The binder in this tutorial covers a patch of a DUF3168 domain-containing protein from Nostocales. The patch starts at a short helix, E16 to L18, and runs across strands lined with threonines, T21, T23, T28 and T29. R27 stands among them, with F24, P25 and P31 as greasy spots nearby. Acidic D26 and E47 and basic K41 and K51 lie around it, so both charge and shape matter here.

The target chain: MIDILILRNDVLLILENLLGTYTFPDRTTAPSIACLPDPDKGWNYPENGTKVSGLEVVIKQPYPDVSANIGGDRTYTNTWEIHLKQWDTNKSLVEVVGLLSGDLPANYLIERVSPMPASDKLLTVEQCKIFITDWQVREP

The binder is an antibody Fv, numbered straight along each chain. The starting heavy-chain and light-chain: VH: EVQLVQSGAEVKKPGSSVKVSCKASGYTFTYYFINWVRQAPGQGLEWMGEILPNNGETFYAQKFQGRVTITADKSTSTAYMELSSLRSEDTAVYYCARNTSQPGEGGGFAYWGQGTTVTVSS VL: DIQMTQSPSSLSASVGDRVTITCRISENTDNSLAWYQQKPGKAPKLLIYAVDKLADGVPSRFSGSGSGTDFTLTISSLQPEDFATYYCQHINWDPVTFGQGTKLEIK

This is the structural model for those sequences.
């Protein structure tokens, strides 16, 4: 089973040159990649008052699923959601999705890329969700 | 390690402009603001403005609004500060500076360039 | 803009003395205060950030404290190399501001 920190590190390395920036109220900064919840800071990262620019990546806590196959075997999966938001209106998510599709380790199966329409809250932000299945094929 | 290396000293006439460079190394240039601070002879530190190289966003001190232009070149990891309509009171040492690396843990300029002396004389 | 006033503007002290420099800010800050040391001909050096956090490589004789509008830099036992000018700084979403400086002279 893939740990959220392992997935974050894989995504960070793949997107290092494309990631945007979180700017904190004290004007310190970080790459705009987050886990929800964060392993250390829970739901307080990025903290209130943080600004974001460029590409933001949010990795949600996975949810497990168990399905029975024909013949009685069981398939155990984790479903990951990676939320991509492009705050730079001059850039698109096409390259980002392409890099993730090509460069993530083979055990991550990208099942769907779902575009999300802009809303008044997000204004001109391009965003989508990537659904990744982490397959663990083992007999119980 | 993190280094900020500035261009050399300049002597300018009133009414002209000066452009000081700040070349950064040892870190990801686009993730951190570059700040510009000046110090006239015998005087204190005066913040002029900043840029976030990631998106080119700038913020200028009101005193310099309209005279200062701060830019960044991502391909060379270099920030620039241009000050126009120079006066004798613009004679100062000009520094570039970068904030601490620890996100959200408190701000302060941990890294400074060596300074660039700009002399404005008639 | 945030206005900052340091006191005293200058101070003479002997090696081994405990030295206190204060910084008064016009508005309450949210832990966005830093202290710098500057020697003649050199760039400023960060001593303290976030009110009381010691910057890397700074000797433990330096400490920061304060809250609200009143902040203090303390040197617990003054050394000869501490002869310098000290600045406080406010840094948050407001324009960055520095105090006017405190010159520390060794007797």
């Amino acid at each position: 089973m893939i740990d959220i920190l392992i997935l974050r590190n894989d995504v960070l390395l793949i997107l290092e040159n494309l990631l945007g920036t979180y700017t904190f109220p004290d004007r310190t900064t970080a790459p705009s990649i987050a886990c929800l919840p964060d392993p250390d800071k829970g739901w307080n990262y990025p903290e209130n008052g943080t600004k974001v620019s460029g590409l933001e990546v949010v990795i949600k806590q996975p949810y497990p699923d168990v399905s029975a196959n024909i013949g009685g075997d069981r398939t155990y999966t984790n479903t990951w959601e990676i939320h991509l938001k492009q705050w730079d209106t001059n850039k698109s998510l096409v390259e980002v999705v392409g890099l993730l599709s090509g460069d993530l380790p083979a055990n991550y199966l990208i099942e769907r890329v779902s575009p999300m329409p802009a809303s008044d809250k997000l204004l001109t932000v391009e965003q989508c969700k990537i659904f990744i299945t982490d397959w663990q094929v083992r007999e119980p | 390690e993190v280094q900020l290396v500035q261009s050399g000293a300049e002597v300018k006439k009133p009414g002209s402009s000066v452009k000081v460079s700040c070349k950064a190394s040892g870190y990801t240039f686009t993730y951190y603001f570059i700040n510009w601070v000046r110090q006239a002879p015998g005087q204190g530190l005066e913040w002029m403005g900043e840029i976030l190289p990631n998106n080119g966003e700038t913020f200028y001190a009101q005193k310099f609004q309209g005279r200062v232009t701060i830019t960044a070149d991502k391909s060379t990891s270099t920030a620039y500060m241009e000050l126009s309509s120079l006066r004798s009171e613009d004679t100062a040492v000009y520094y570039c500076a970068r904030n601490t690396s620890q996100p959200g843990e408190g701000g302060g300029f941990a890294y400074w360039g060596q300074g660039t002396t700009v002399t404005v004389s008639s | 803009d945030i206005q900052m006033t340091q006191s005293p503007s200058s101070l003479s002290a002997s090696v081994g003395d405990r030295v206190t420099i204060t910084c008064r800010i016009s508005e309450n800050t949210d832990n966005s205060l830093a202290w710098y040391q500057q020697k003649p001909g050199k760039a400023p050096k960060l001593l303290i950030y976030a009110v009381d956090k010691l910057a890397d490589g700074v000797p433990s004789r330096f400490s920061g404290s304060g809250s609200g509008t009143d902040f203090t830099l303390t040197i617990s036992s003054l050394q000869p190399e501490d002869f310098a000018t000290y600045y406080c700084q406010h840094i948050n979403w407001d324009p960055v501001t520095f105090g006017q400086g405190t010159k520390l002279e060794i007797k």

No laboratory measurement stands behind what follows: the structures and the binding outcomes are both computed, and whether any of these designs really binds is unknown. Each mutant is built on the running best, which is the starting design until a mutant replaces it.

The first mutant carries two heavy-chain edits in CDR-H3, G108->A and A110->G. Neither old residue holds a steady contact with the target. If the pair is tested, the prediction is that it should come out behind the running best, which stays as it was. The model gives no trustworthy placement for the new residues, and with no contacts at either site to begin with, the contacts do not explain the loss.

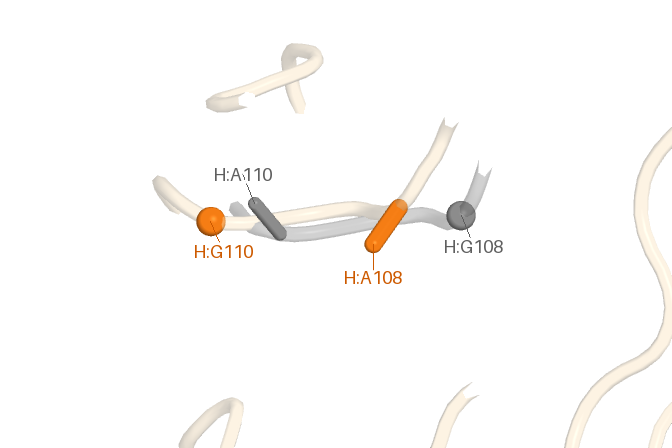
The old side chains are gray and the new ones orange in this close-up of heavy-chain G108->A and A110->G, with the target's residues, blue in these views, too far away to be drawn. Each close-up shows one of several predicted models, with close polar atoms joined by dashes; the text follows the consensus of the predictions, so the two can differ.

The next mutant joins heavy-chain E50->K, in CDR-H2, to light-chain N92->G, in CDR-L3. Heavy-chain E50 lies against target R27 and forms a salt bridge with it, while light-chain N92 makes a hydrogen bond to R27 through its own backbone. For this variant, predicted affinity for the target relative to the running best falls, and neither edit is kept. The new contacts cannot be read with confidence. A likely reason is that K50 would set positive charge against positive R27, but the edits came together, so their shares stay unknown.

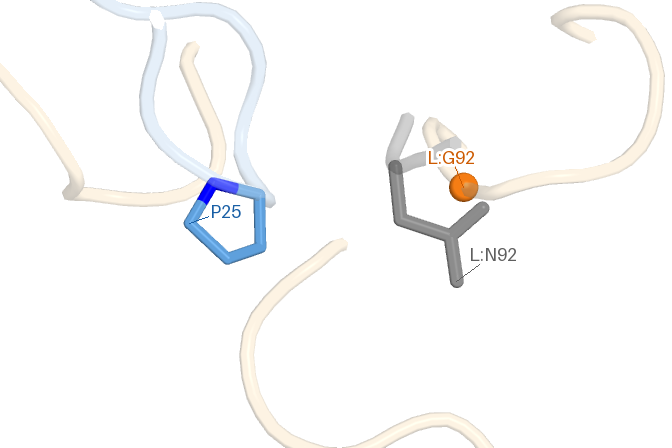
Light-chain N92->G, laid onto the pose of the earlier design, near target P25.

Heavy-chain N54->Q lengthens a CDR-H2 side chain by one carbon and keeps its amide. N54 hydrogen-bonds to target T21. If we introduce the edit, what we will see is steady binding, by prediction, and the running best is unchanged. Q54 gives up T21, hydrogen-bonds to target S53 and rests against G20. One polar contact appears to stand in for another.

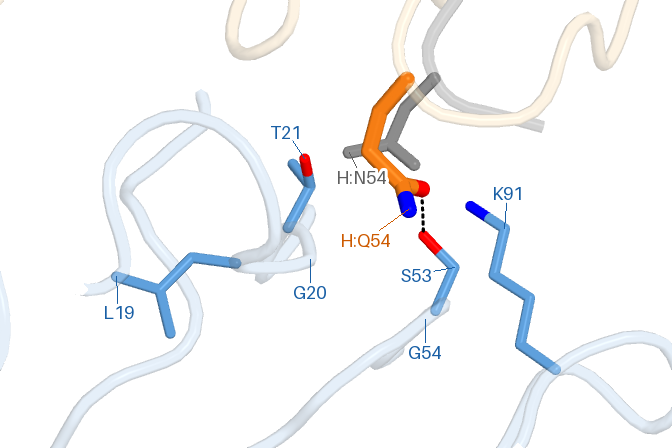
Heavy-chain N54->Q beside target L19, G20, T21, S53, G54 and K91.

Heavy-chain Y32->Q replaces an aromatic ring in CDR-H1 with a shorter amide. Y32 only grazes target T29. If the edit is tested, it should come out far ahead of the running best, according to the prediction, so Q32 is carried forward. Q32 hydrogen-bonds to T29. Elsewhere, heavy-chain N55 gains a hydrogen bond to target S53, heavy-chain E105 gains a salt bridge with target K41, and heavy-chain K74 no longer sits close to the like charge of target K91. The polar amide probably suits the threonine better than the ring does, though the changes farther away may contribute too.

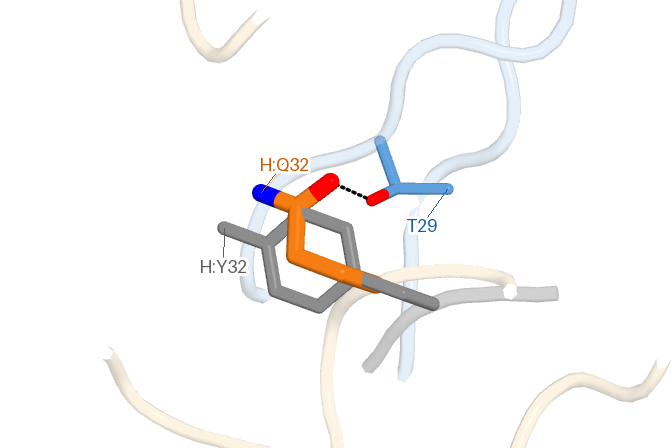
Heavy-chain Y32->Q next to target T29.

Next door in CDR-H1, the edit is heavy-chain Y31->K. Y31 is busy: its side chain hydrogen-bonds to the backbone of target E16 and lies against L19 and P31, while its backbone hydrogen-bonds to T29. For the Y31->K variant, affinity for the target relative to the running best falls, and the predicted drop is large. Y31 stays. The model does not settle on a reliable placement for K31. Lysine has no aromatic ring to cover L19 and P31, which is a plausible reason for the loss.

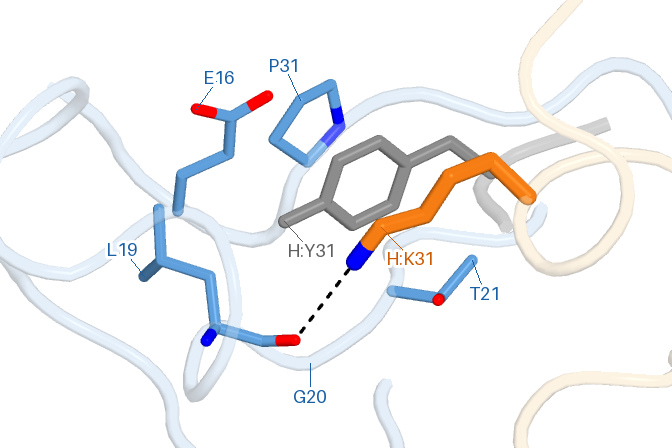
Heavy-chain Y31->K near target E16, L19, G20, T21 and P31.

Three edits now arrive together: heavy-chain G107->D in CDR-H3, with light-chain N92->E and W93->K in CDR-L3. Heavy-chain G107 brushes target D26 and T28, and light-chain N92 has only slight contact with P25 and R27. Light-chain W93 does much more, spreading over T23, F24, P25 and K51. If we introduce all three, what we will see is looser binding, by prediction, and none is kept. D107 lies against T28, E92 still has only slight contact with P25 and R27, and K93 merely grazes R27. Heavy-chain N99 loses its hydrogen bond to the backbone of D26, and heavy-chain E105 loses its salt bridge with K41. Trading a broad apolar ring for a positive charge near R27 and K51 is a likely part of the cost, but the trio cannot be separated.

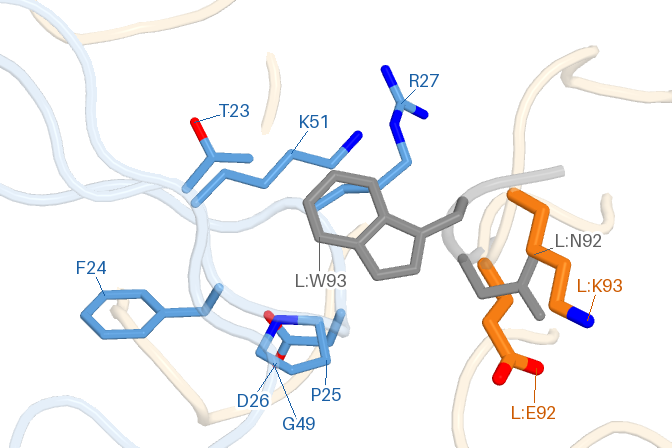
Light-chain W93->K and N92->E among target T23, F24, P25, D26, R27, G49 and K51.

Heavy-chain G104->D adds an acidic side chain to CDR-H3. G104 has a backbone hydrogen bond to target T28. If this edit is tested, it should come out level with the running best, as predicted, and G104 remains. D104 keeps that hydrogen bond and rests against F24, but it also brings negative charge close to target D26 and E47, and the salt bridge between heavy-chain E105 and K41 disappears. The new apolar contact may roughly offset the charge penalties.

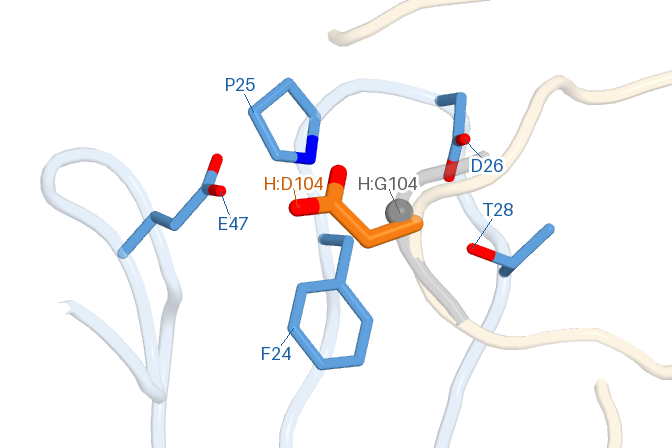
Heavy-chain G104->D near target F24, P25, D26, T28 and E47.

Two histidines come next, heavy-chain L52->H in CDR-H2 and light-chain I91->H in CDR-L3. Heavy-chain L52 lies against target T21, and light-chain I91 against R27. For the double variant, predicted affinity relative to the running best falls a long way, and both old residues stay. No dependable contacts can be read for either histidine. Both edits swap an apolar side chain for a more polar one, which may be what hurts, but nothing here says which matters more.

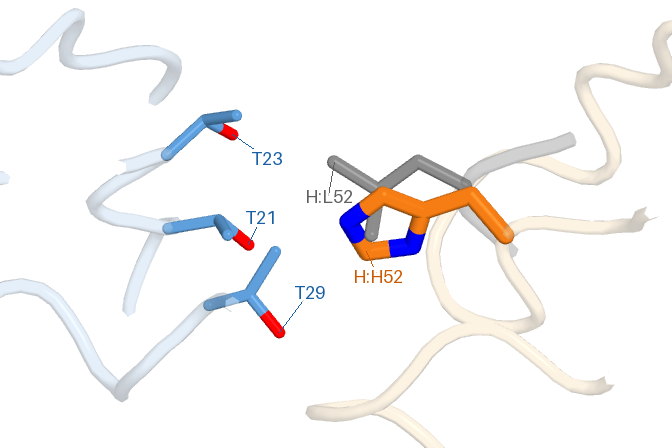
Heavy-chain L52->H close to target T21, T23 and T29.

The following mutant shortens one side chain and enlarges another: heavy-chain Q32->N in CDR-H1 and G107->Y in CDR-H3. Q32 hydrogen-bonds to target T29, and G107 brushes D26 and T28. If we introduce the pair, what we will see is much looser binding, by prediction, so Q32 and G107 stay. The placement of both new residues is uncertain. The shorter amide may not reach T29, and the large ring may crowd the loop; the pair does not tell these apart.

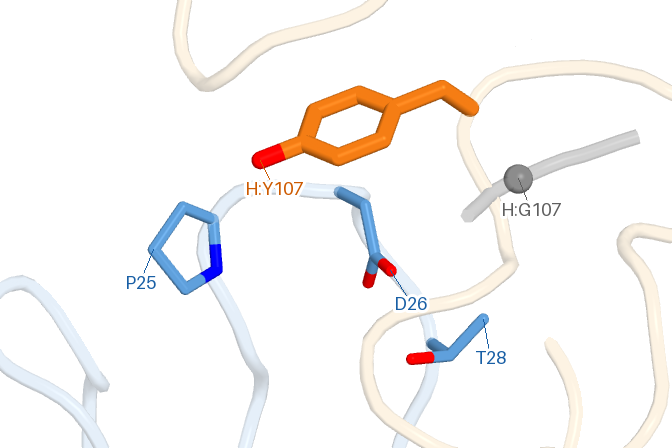
Heavy-chain G107->Y beside target P25, D26 and T28.

Heavy-chain G107->E is tried alone. The glycine it replaces has only light contact with target D26 and T28. If it is tested, the prediction is that it should come out far behind the running best, which keeps G107. No confident contacts can be assigned to E107. Since nothing else changes, the predicted loss belongs to this edit. A long, negatively charged side chain near acidic D26 is a reasonable suspect.

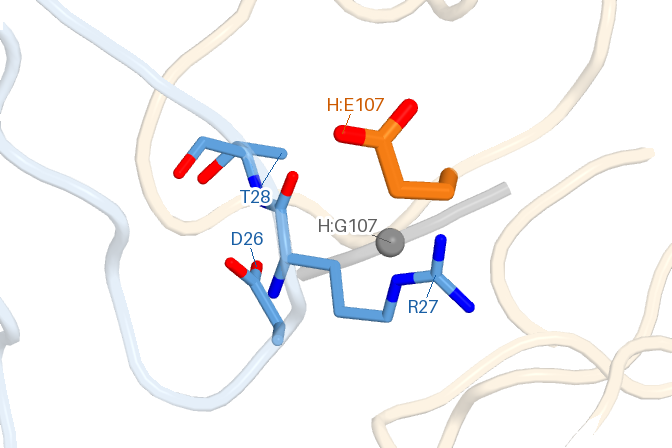
Heavy-chain G107->E near target D26, R27 and T28.

Heavy-chain F33->V, in CDR-H1, is paired with heavy-chain N99->L, in CDR-H3. F33 lies against target T23 and T29, while the side chain of N99 hydrogen-bonds to the backbone of D26 and R27. For this variant, affinity for the target relative to the running best falls, with a large predicted drop, and neither edit is kept. The new side chains have no reliable placement. Leucine cannot make the hydrogen bonds of N99, and valine is smaller than phenylalanine; either loss, or both, could be responsible.

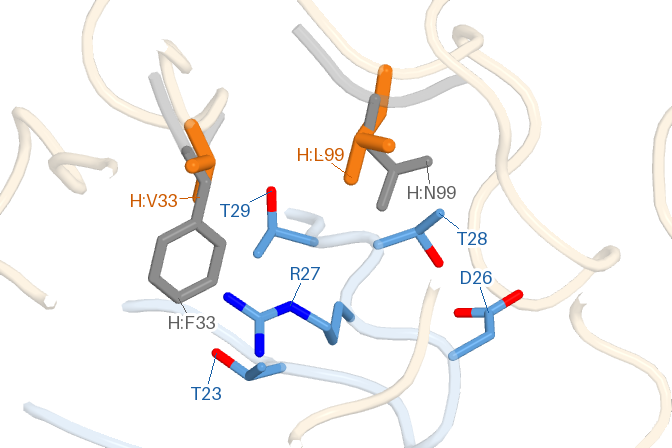
Heavy-chain N99->L and F33->V around target T23, D26, R27, T28 and T29.

Heavy-chain S101->G removes a small polar side chain from CDR-H3. S101 holds no steady contact with the target. If we introduce this edit, what we will see is steady binding, by prediction, and S101 stays in the running best. G101 makes no steady contact either, so the even result fits a site where the target does not notice the side chain.

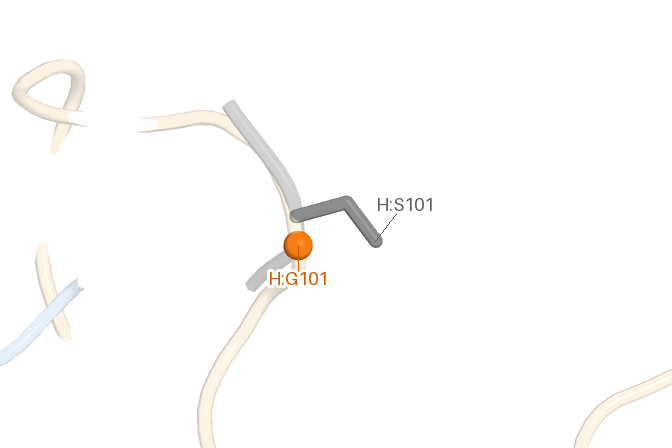
Heavy-chain S101->G, with no target residue close enough to be drawn.

Heavy-chain Q32->F puts an aromatic ring back at a CDR-H1 position already seen. Q32 hydrogen-bonds to target T29. If the edit is tested, it should come out far behind the running best, the prediction says, and Q32 is retained. F32 only skims T29, although light-chain D94 gains a backbone hydrogen bond to R27. Phenylalanine has no polar group to offer the threonine, which probably accounts for much of the loss.

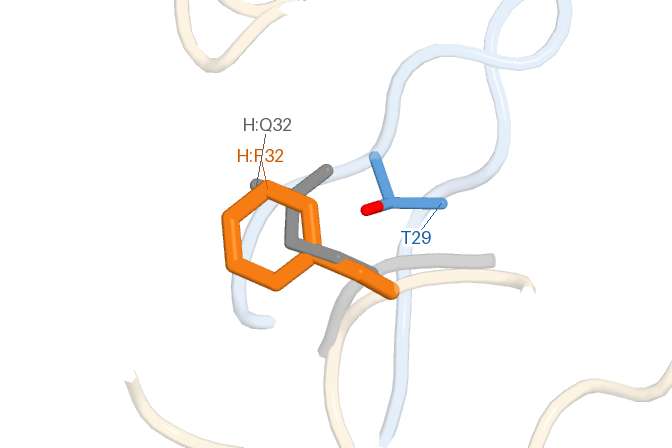
Heavy-chain Q32->F next to target T29.

Two apolar edits come together on the heavy-chain: N55->L in CDR-H2 and G104->I in CDR-H3. N55 hydrogen-bonds to target S53, and G104 has its backbone hydrogen bond to T28. For the pair, predicted affinity relative to the running best falls sharply, so both old residues stay. Neither new residue is placed with confidence. Leucine cannot replace the side-chain hydrogen bond to S53, and isoleucine adds bulk where glycine has none; which weighs more is open.

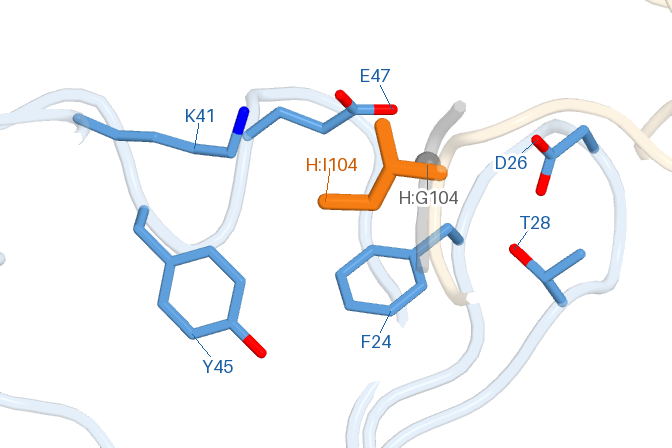
Heavy-chain G104->I near target F24, D26, T28, K41, Y45 and E47.

The next mutant changes two aromatic residues of CDR-H1, heavy-chain Y31->F and F33->M. Y31 hydrogen-bonds through its side chain to the backbone of target E16, lies against L19 and P31, and has a backbone hydrogen bond to T29. F33 lies against T23 and T29. If we introduce both, what we will see is tighter binding, by prediction, and F31 and M33 join the running best. F31 gives up the bond to E16 but keeps its other contacts, while M33 keeps only T29. Light-chain D94 gains a backbone hydrogen bond to R27, and light-chain V96 now lies against R27; heavy-chain N99 loses its hydrogen bond to the backbone of D26. Perhaps the new light-chain contacts repay what is lost, but the two edits cannot be credited separately.

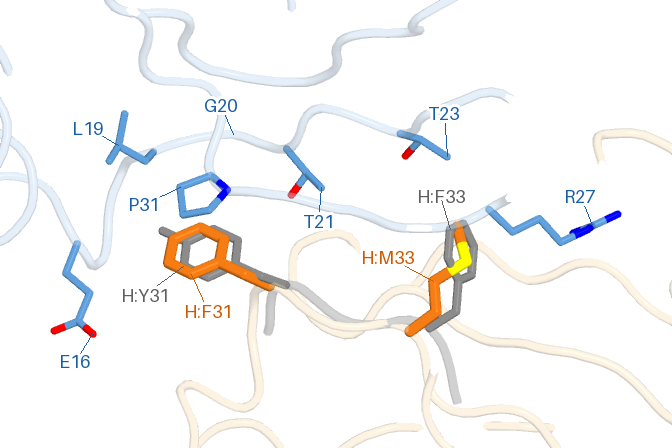
Heavy-chain Y31->F and F33->M among target E16, L19, G20, T21, T23, R27 and P31.

Another trio follows: heavy-chain N55->S in CDR-H2, heavy-chain G107->Y in CDR-H3 and light-chain N92->S in CDR-L3. Heavy-chain N55 hydrogen-bonds to target S53, G107 only grazes D26 and T28, and light-chain N92 has a backbone hydrogen bond to R27. If the trio is tested, it should come out behind the running best, as predicted, and none of it is kept. S55 has only slight contact with S53, Y107 lies against R27, and S92 keeps its backbone bond. Around R27, heavy-chain F59 and light-chain V96 lose their contacts and light-chain D94 loses its hydrogen bond. The bulky Y107 may displace these neighbors, though the edits are not separated.

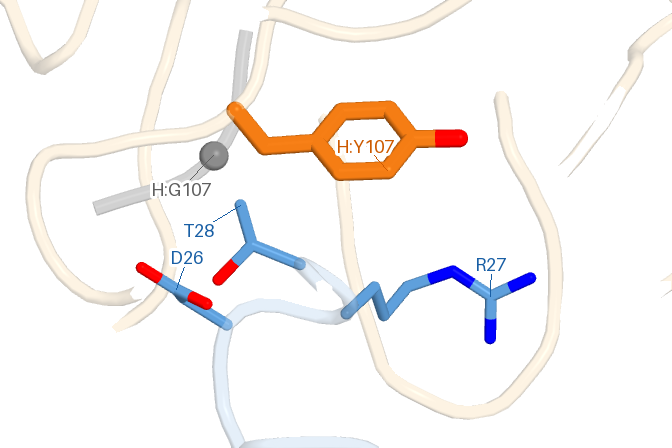
Heavy-chain G107->Y beside target D26, R27 and T28.

Three more edits come as a set: heavy-chain T30->K in CDR-H1, light-chain S32->N in CDR-L1 and light-chain W93->M in CDR-L3. Heavy-chain T30 and light-chain S32 make no steady contact. Light-chain W93 lies against target T23, F24, P25 and K51, and its backbone hydrogen-bonds with P25 and R27. For this variant, affinity for the target relative to the running best rises, by prediction, and all three edits are carried forward. K30 hydrogen-bonds to the backbone of E16 and N17 and lies against N17, and light-chain N32 rests against D26. M93 lets go of F24 but keeps the other contacts. The likeliest reason is that two idle positions now touch the target, although no single edit can claim the gain.

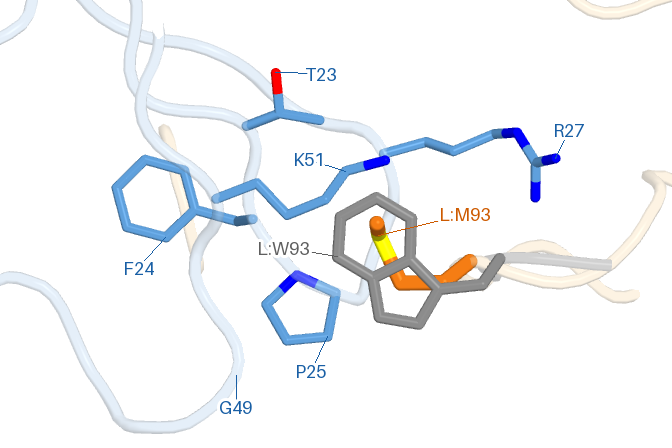
Light-chain W93->M near target T23, F24, P25, R27, G49 and K51.

This mutant is the best design overall, predicted to rank far ahead of the start. It carries heavy-chain T30->K, Y31->F, Y32->Q and F33->M, with light-chain S32->N and W93->M. Its heavy-chain and light-chain: VH: EVQLVQSGAEVKKPGSSVKVSCKASGYTFKFQMINWVRQAPGQGLEWMGEILPNNGETFYAQKFQGRVTITADKSTSTAYMELSSLRSEDTAVYYCARNTSQPGEGGGFAYWGQGTTVTVSS VL: DIQMTQSPSSLSASVGDRVTITCRISENTDNNLAWYQQKPGKAPKLLIYAVDKLADGVPSRFSGSGSGTDFTLTISSLQPEDFATYYCQHINMDPVTFGQGTKLEIK

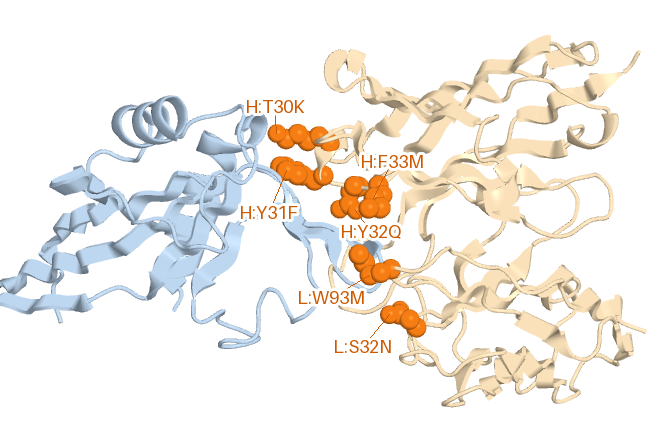
The whole complex, with the target pale blue, the binder pale orange and the side chains that differ from the start shown as orange spheres.

What does this target want from a binder? The predictions favor a polar side chain of the right length at heavy-chain 32: glutamine bonds to T29, while tyrosine and phenylalanine only graze it and rank far lower. Heavy-chain 31 favors an aromatic ring against L19 and P31, and lysine there is costly. Methionine is accepted at heavy-chain 33 and light-chain 93, at least in the company it was tried in. Lysine at heavy-chain 30 and asparagine at light-chain 32 add contacts with the helix and with D26, but their separate worth is untested.

R27 is the hub. Heavy-chain E50 answers its charge, and light-chain I91, N92, M93, D94 and V96 gather around it. Keeping an acid at heavy-chain 50 and avoiding lysine at light-chain 93 are sensible choices, though both lessons come from combined edits. Heavy-chain L52 and N99 also look worth keeping, with the same doubt. Heavy-chain 54 tolerates either amide, and N55 is best left to bond with S53.

In CDR-H3, heavy-chain G107 should stay glycine: glutamate alone is predicted to cost a great deal, and every mutant with aspartate or tyrosine there also falls behind. Heavy-chain G104 tolerates aspartate without gain, and S101 can change to glycine with little effect. Positions without contacts are not automatically safe, however, as the unexplained loss at heavy-chain 108 and 110 shows.